# Fitting a minibinder to a MarR family regulator

This site on a MarR family transcriptional regulator from Bacillales poses a mixed chemical problem. Its helices expose methionines, leucines and aromatic rings among polar and charged groups, so a binder must cover oily surface without stranding groups that need water or a hydrogen bond.

Target sequence: MVEEDHIHQVVRSFREVNRVLYLITREEADKLDLTMMQLFVLQSLKKKPDISLGELADLVQVGNSTMSGIVERLVKLGLITRQRSETDRRSLVMRLTPEGEEKQQATYILFKERLSPLLEIPEDDLNRLLQLHDQILHKIKIKGE

Starting binder, 74 residues: MSLYEILKNSDDEEEREDAKEIIRMNFALFFLFYLFASPSGSESSKEDEEYAFRMLRAIFKALLLIEKEEEEEQ

Structure prediction before any mutation:
């Protein structure tokens, strides 16, 4: 009988899932031989093509020299190049190289494959799980401010 | 003291390691969200991407500090 601690069991369940997601991400990132910071930069360039080094530094609130150090390593690895901006031809922007595109796509595929056992759960059960999460959010929602 | 201040200033090694773990955990989780913000074109996917990016931005400097320390220990 587990009636005494359903609240504790639900909270523990969320913590355990969260911990597993973290451990999976850490394990898969190690296989890619890049730091999380480097993976972040690669993903950002995929989502924000042609962003300048100064713009990326501003977005994450670090100095240009700090961001330059991170980017320089990725340039040396052949994953990023600097190219002339199409909107300001005197400005240099960053782009993924073909090797950088492959590395970013390999990152996505690696994480997706690691999570693919979730798809062995029947679709109706997954849909029910998602509905239960929505119910939980409605029952314990944060009051607006 | 914020997690960033703990990383920089605490004399307690266990406290610093706990702060590092919290930062690593949150960055990894939000990176996973950022990575899986699908290009399917759905509006919820775009909202997921922007949220993940904002969260990653908020803890970027703390993770940078952690990664620089790990490089120097080698």
């Amino acid at each position: 009988m587990v009636e005494e601690d359903h609240i504790h069991q639900v909270v523990r369940s969320f913590r355990e899932v969260n911990r597993v997601l973290y451990l999976i991400t850490r394990e898969e990132a190690d296989k890619l031989d890049l730091t999380m910071m480097q993976l972040f930069v690669l993903q950002s360039l995929k989502k924000k093509p042609d962003i300048s080094l100064g713009e990326l530094a501003d977005l994450v609130q670090v100095g240009n020299s700090t961001m330059s150090g991170i980017v320089e390593r990725l340039v040396k690895l052949g994953l990023i190049t600097r190219q002339r901006s199409e909107t300001d031809r005197r400005s240099l922007v960053m782009r993924l190289t073909p090797e950088g595109e492959e590395k970013q796509q390999a990152t996505y595929i690696l994480f997706k494959e690691r999570l693919s056992p979730l798809l062995e759960i029947p679709e109706d059960d997954l849909n029910r799980l998602l509905q239960l999460h929505d119910q939980i959010l409605h029952k314990i929602k944060i009051k607006g401010e | 003291m914020s997690l960033y201040e703990i990383l920089k200033n605490s004399d307690d090694e266990e406290e610093r390691e706990d702060a590092k773990e919290i930062i690593r955990m949150n960055f990894a989780l939000f990176f996973l969200f950022y990575l899986f913000a699908s290009p399917s074109g759905s509006e919820s996917s775009k909202e997921d991407e922007e949220y993940a990016f904002r969260m990653l931005r908020a803890i970027f400097k703390a993770l940078l500090l952690i990664e620089k320390e790990e490089e120097e220990e080698q």

All structures and binding effects here come from computer prediction, not laboratory measurement. Each design applies swaps to the working design, the best binder so far, and is compared with it.

## Glu21Phe

What happens when a ring replaces an acid in the binder's second helix?

Prediction: Affinity is expected to stay about the same, so the starting binder remains the working design. Phenylalanine still lies against target Tyr22 but cannot form glutamate's hydrogen bond, which appears dispensable.

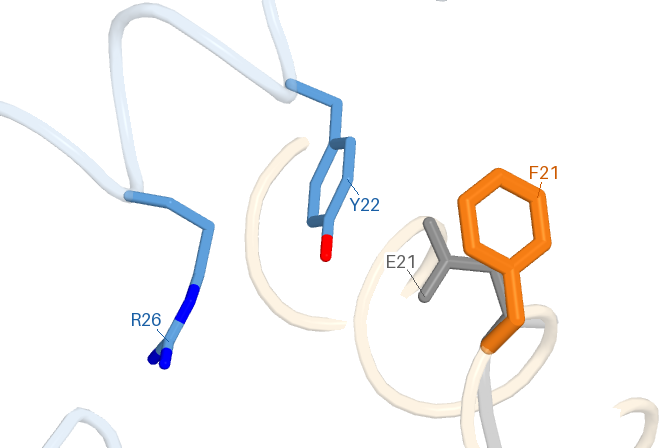
Glu21Phe beside target Tyr22 and Arg26, with the old side chain gray, the new one orange and target residues blue. The close-ups each come from a single predicted structure, whose polar contacts are dashed; the text follows the consensus of the predictions, so the two can differ.

## Ala28Ser/Glu49Pro/Leu64Gln

How do two polar side chains and a proline fare?

Prediction: This design is predicted to bind more weakly and is dropped. Ser28 keeps alanine's contacts, but Pro49 loses the salt bridge to target Lys47, and Gln64 no longer reaches target Ile70. Proline can also disturb a helix, though no swap is isolated.

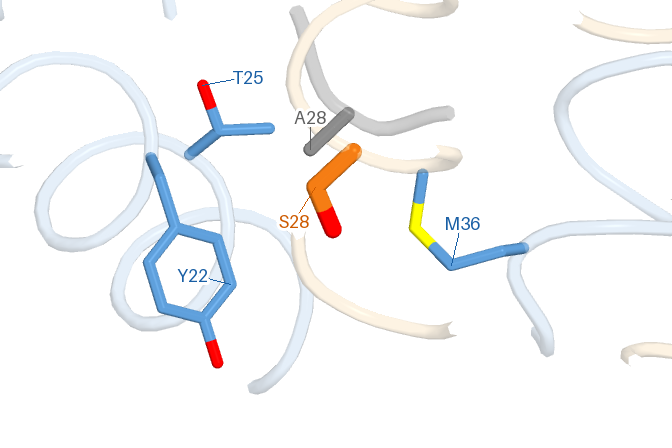
Ala28Ser near target Tyr22, Thr25 and Met36.

## Phe31Leu/Phe36Ala/Phe60Gln

What follows from replacing three phenylalanines?

Prediction: Little change in affinity is expected, and the working design stands. Leu31 retains most of its packing, Ala36 only grazes target Tyr108, and Gln60 keeps just target Met37. Gains and losses may cancel.

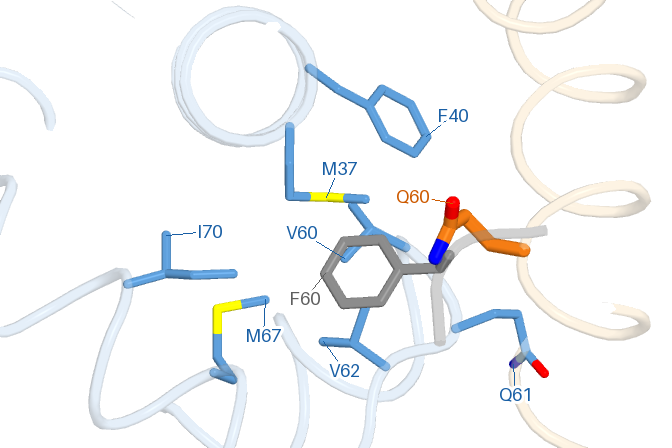
Phe60Gln near target Met37, Phe40, Val60 and Val62.

## Phe60Ala

What if this third-helix ring alone shrinks to a methyl group?

Prediction: The swap is expected to enhance affinity greatly, making this the working design. Phenylalanine presses against target Met37, Phe40, Val60, Val62 and Ile70, whereas alanine scarcely meets that patch. Binder Phe53 now reaches target Ser44 and Lys47, so removing bulk may let the helix seat better.

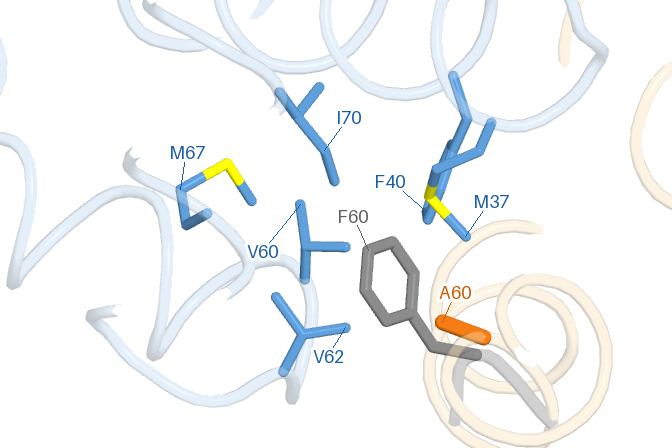
Phe60Ala near target Met37, Phe40, Val62 and Ile70.

## Glu67Arg

What does reversing a charge in the third helix do?

Prediction: It is predicted to weaken binding and is not kept. Glutamate hydrogen-bonds to target Thr35 and the backbone of Met36 and Met37, while arginine merely rests against Thr35. Backbone NH groups at the start of a helix probably need an acceptor, which arginine's side chain cannot supply.

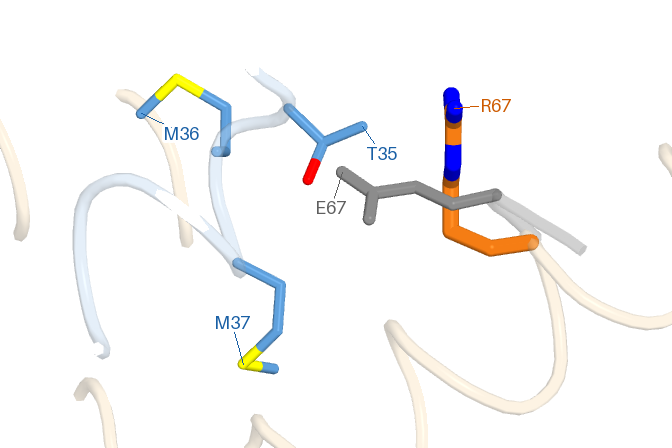
Glu67Arg beside target Thr35, Met36 and Met37.

## Phe36Tyr

Does adding a hydroxyl to this second-helix ring matter?

Prediction: The addition is expected to reduce affinity, so phenylalanine stays. Tyrosine gains a hydrogen bond to the target's Lys112 backbone and still touches Leu115, but leaves Tyr108 and Phe111. Accommodating the hydroxyl may force a less favorable fit.

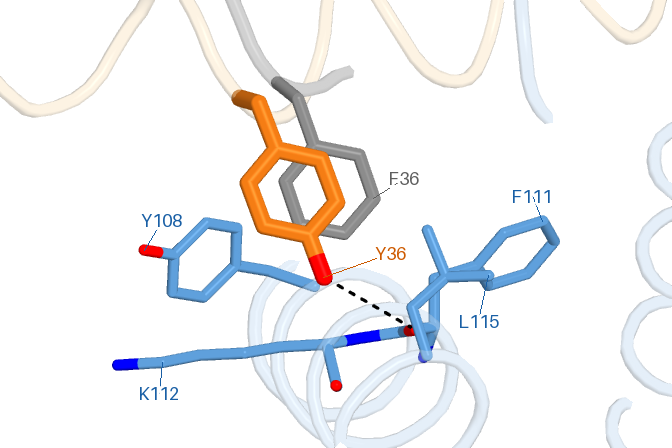
Phe36Tyr among target Tyr108, Phe111, Lys112 and Leu115.

## Phe30Ala/Pro39Glu/Leu64Val

How do two smaller side chains and a new acid fare?

Prediction: The combination is predicted to bind more tightly and becomes the working design. Glu39 keeps proline's contact with target Tyr108, adding hydrogen bonds to Gln43 and Gln104 and a salt bridge to Lys46. Val64 holds target Met37 and Thr66 but releases Val62 and Ile70. Binder position 30 makes no lasting contact either way. No swap can be credited individually.

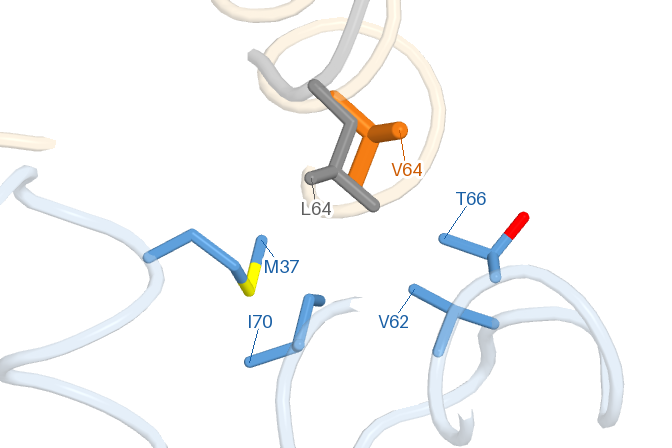
Leu64Val near target Met37, Val62, Thr66 and Ile70.

## Leu29Phe/Ala60Phe/Val64Glu

What about two rings and an acid?

Prediction: Binding is predicted to weaken sharply, and the design is discarded. Phe29 loses target Asn18 and Tyr22, Glu64 gives up target Met37 while hydrogen-bonding to Thr66, and Phe60 returns to its old patch. That ring is a likely contributor, given the result for Phe60Ala.

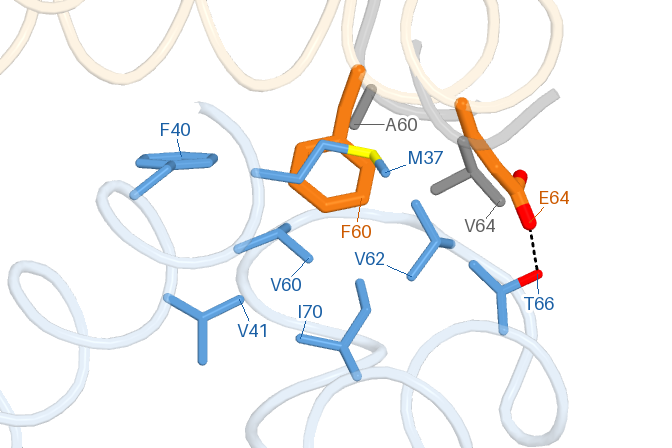
Ala60Phe/Val64Glu near target Met37, Phe40, Thr66 and Ile70.

## Phe36Ala/Leu63Trp/Glu71Gln

What happens when one side chain shrinks, another grows and a third loses its charge?

Prediction: Much weaker binding is expected, so none is kept. Ala36 abandons the patch around target Phe111, and Gln71 loses the salt bridge to target Arg73. Trp63 touches target Met36 and Met37, as leucine does, but may crowd them. Their separate effects are unknown.

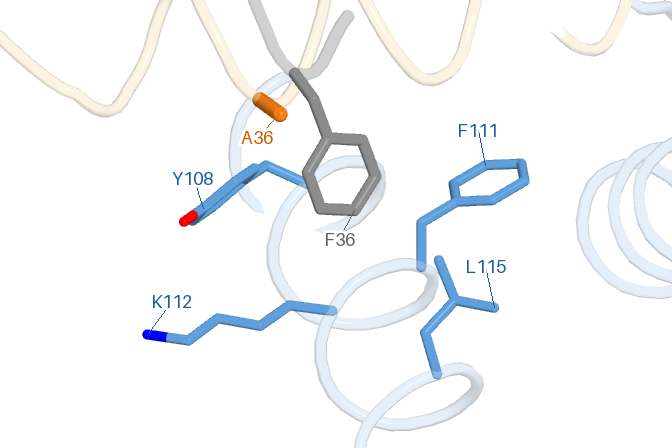
Phe36Ala near target Tyr108, Phe111, Lys112 and Leu115.

## Phe27Ile/Ala28Ser/Arg57Thr

How does the binder respond to two branched residues and a serine?

Prediction: These swaps are expected to reduce affinity and are set aside. Ile27 keeps target Met36 but loses Met37 and Phe40, while Thr57 loses the hydrogen bond to the target's Leu59 backbone. Ser28 retains its neighbors. All three residues also favor helices less, which might contribute.

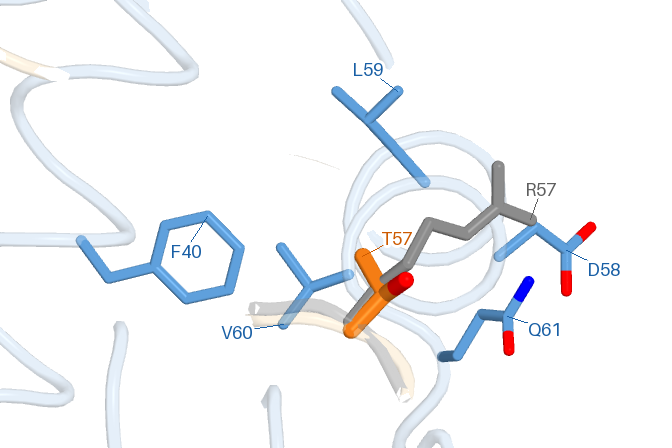
Arg57Thr near target Phe40, Leu59, Val60 and Gln61.

## Glu21Asn/Leu35Ile/Glu71Ile

What if two acids go and a leucine becomes its isomer?

Prediction: The design is predicted to bind about as tightly, leaving the working design in place. Ile35 preserves packing with target Thr107, Tyr108 and Phe111. Asn21 and Ile71 disengage, losing salt bridges to target Arg26 and Arg73, which suggests those pairs contribute little.

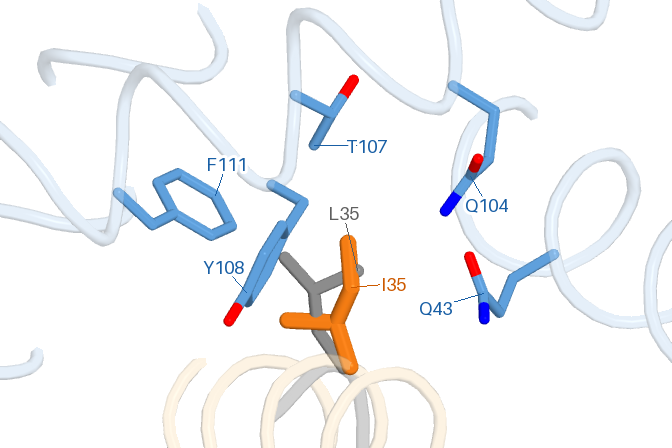
Leu35Ile near target Thr107, Tyr108 and Phe111.

## Glu39Gln

What does exchanging this acid for its amide do?

Prediction: No clear shift in affinity is expected, and glutamate stays. Glutamine still touches target Tyr108 but loses the bonds to Gln43, Gln104 and Lys46. That network therefore seems unlikely to explain the earlier gain.

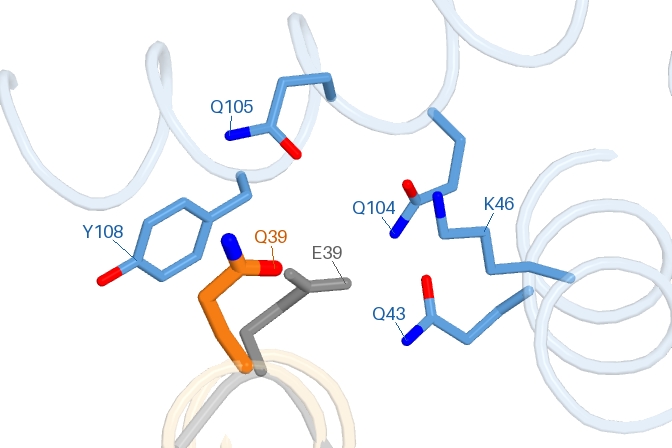
Glu39Gln near target Gln43, Lys46, Gln104 and Tyr108.

## Arg57Gln

Does the positive charge here matter?

Prediction: Predicted binding is essentially unchanged, and arginine is retained. Glutamine preserves the hydrogen bond to the target's Leu59 backbone and the contact with Gln61, so a neutral donor appears sufficient.

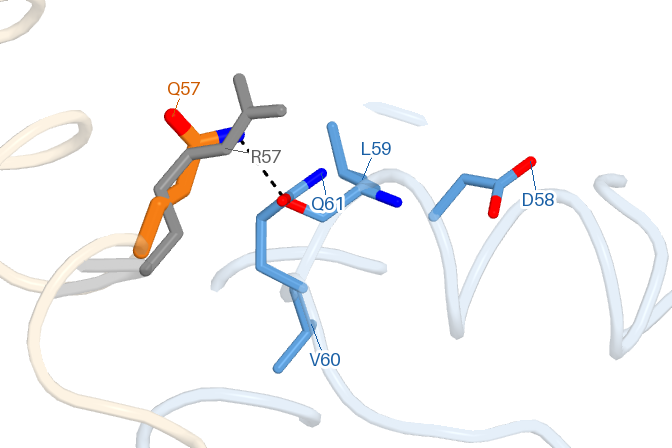
Arg57Gln beside target Leu59, Val60 and Gln61.

## Ala28Gly/Leu29Tyr/Leu35Tyr

How do a glycine and two tyrosines suit the second helix?

Prediction: Together they are expected to reduce affinity greatly, and they are dropped. Gly28 only brushes target Tyr22 and Thr25, and Tyr29 hardly reaches target Asn18 and Leu21. Tyr35 keeps leucine's partners and adds target Gln43. Looser packing and glycine's flexibility could both contribute.

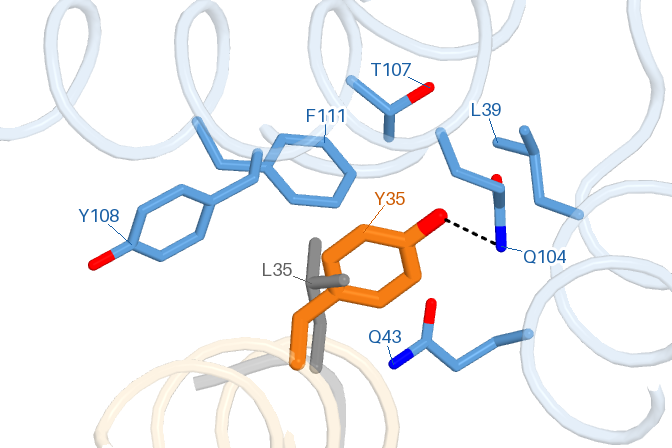
Leu35Tyr near target Gln43, Thr107, Tyr108 and Phe111.

## Phe36Leu

What if this ring becomes a smaller aliphatic group?

Prediction: Affinity is expected to hold roughly steady, and phenylalanine remains. Leucine loses target Phe111 and Lys112 and only skims Tyr108 and Leu115. The ring's extensive packing thus seems optional, so lost contacts alone cannot explain the tyrosine result.

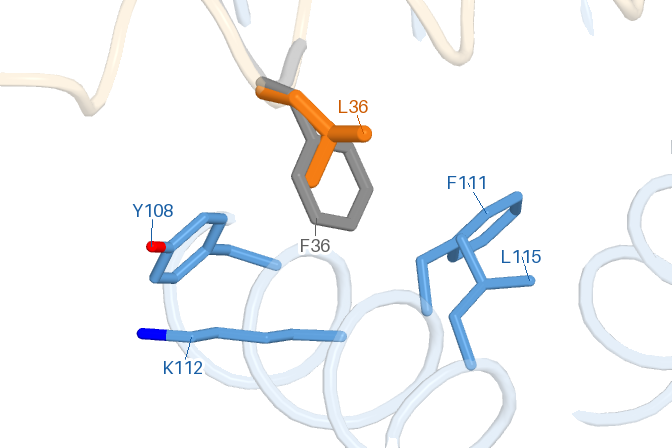
Phe36Leu among target Tyr108, Phe111, Lys112 and Leu115.

## Phe31Tyr/Leu56Tyr/Lys68Asp

What comes of two tyrosines and a charge reversal?

Prediction: This design is predicted to bind far more weakly and is not adopted. Tyr31 adds target Phe111 to its partners, Tyr56 adds target Val60, and Asp68 loses a faint touch with target Thr66. These contacts do not explain the decline, though burying hydroxyls near target Phe40 might be costly.

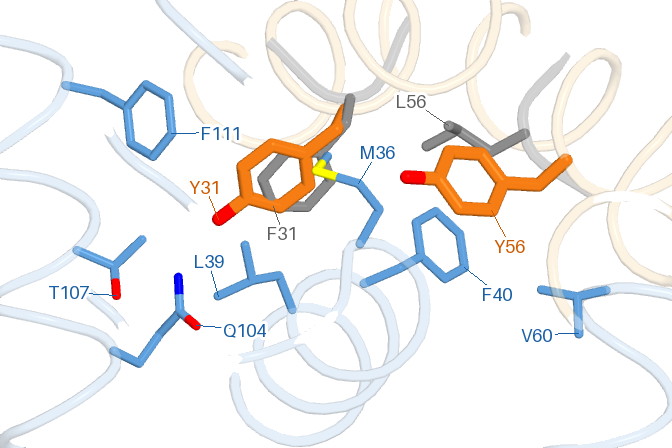
Phe31Tyr/Leu56Tyr near target Met36, Phe40, Val60 and Phe111.

## Arg24Lys

Does the choice of basic residue matter here?

Prediction: The swap is predicted to leave binding much as it is, so arginine stays. Both side chains lie against target Tyr22, and either long chain seems adequate.

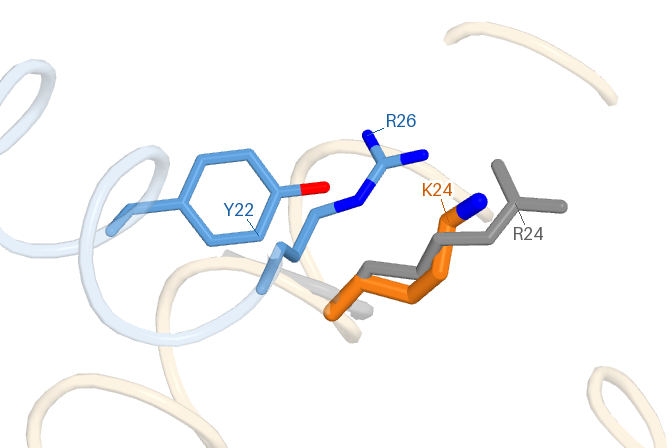
Arg24Lys beside target Tyr22 and Arg26.

## What this target wants

The best design carries Phe30Ala/Pro39Glu/Phe60Ala/Leu64Val. It is predicted to bind far more tightly than the starting binder, with a confidently modelled interface.

Final sequence: MSLYEILKNSDDEEEREDAKEIIRMNFALAFLFYLFASESGSESSKEDEEYAFRMLRAIAKALVLIEKEEEEEQ

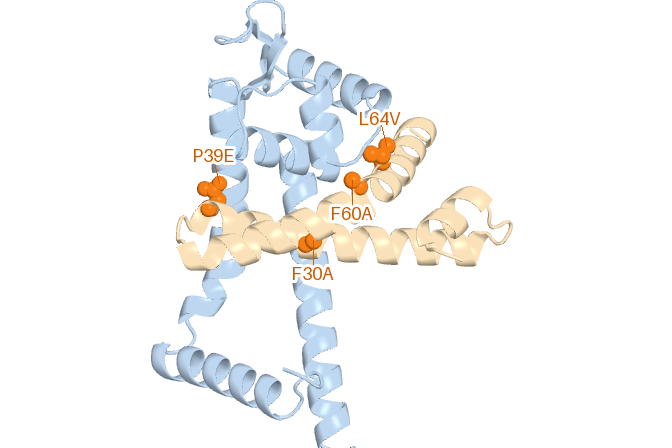
The final complex, with the target pale blue, the binder pale orange and side chains that differ from the start as orange spheres.

The predictions favor a largely nonpolar binding face. Binder Phe27, Phe31, Phe53 and Leu56 surround target Phe40, while Leu63 and Val64 cover target Met37. Binder Ala28 and Leu29 meet target Tyr22, and Leu32, Leu35 and Phe36 meet target Phe111.

The clearest predicted preferences are a small residue at binder position 60 and an acceptor such as glutamate at 67, facing the target's backbone. Position 36 takes phenylalanine or leucine, 57 takes a long hydrogen-bond donor, and 21, 24, 39 and 71 tolerate the changes seen in the neutral designs.

The predictions argue against phenylalanine at binder position 60, arginine at 67 and tyrosine at 36. Larger rings at 29, 31, 35, 56 and 63 also warrant caution, although that evidence comes only from combined swaps.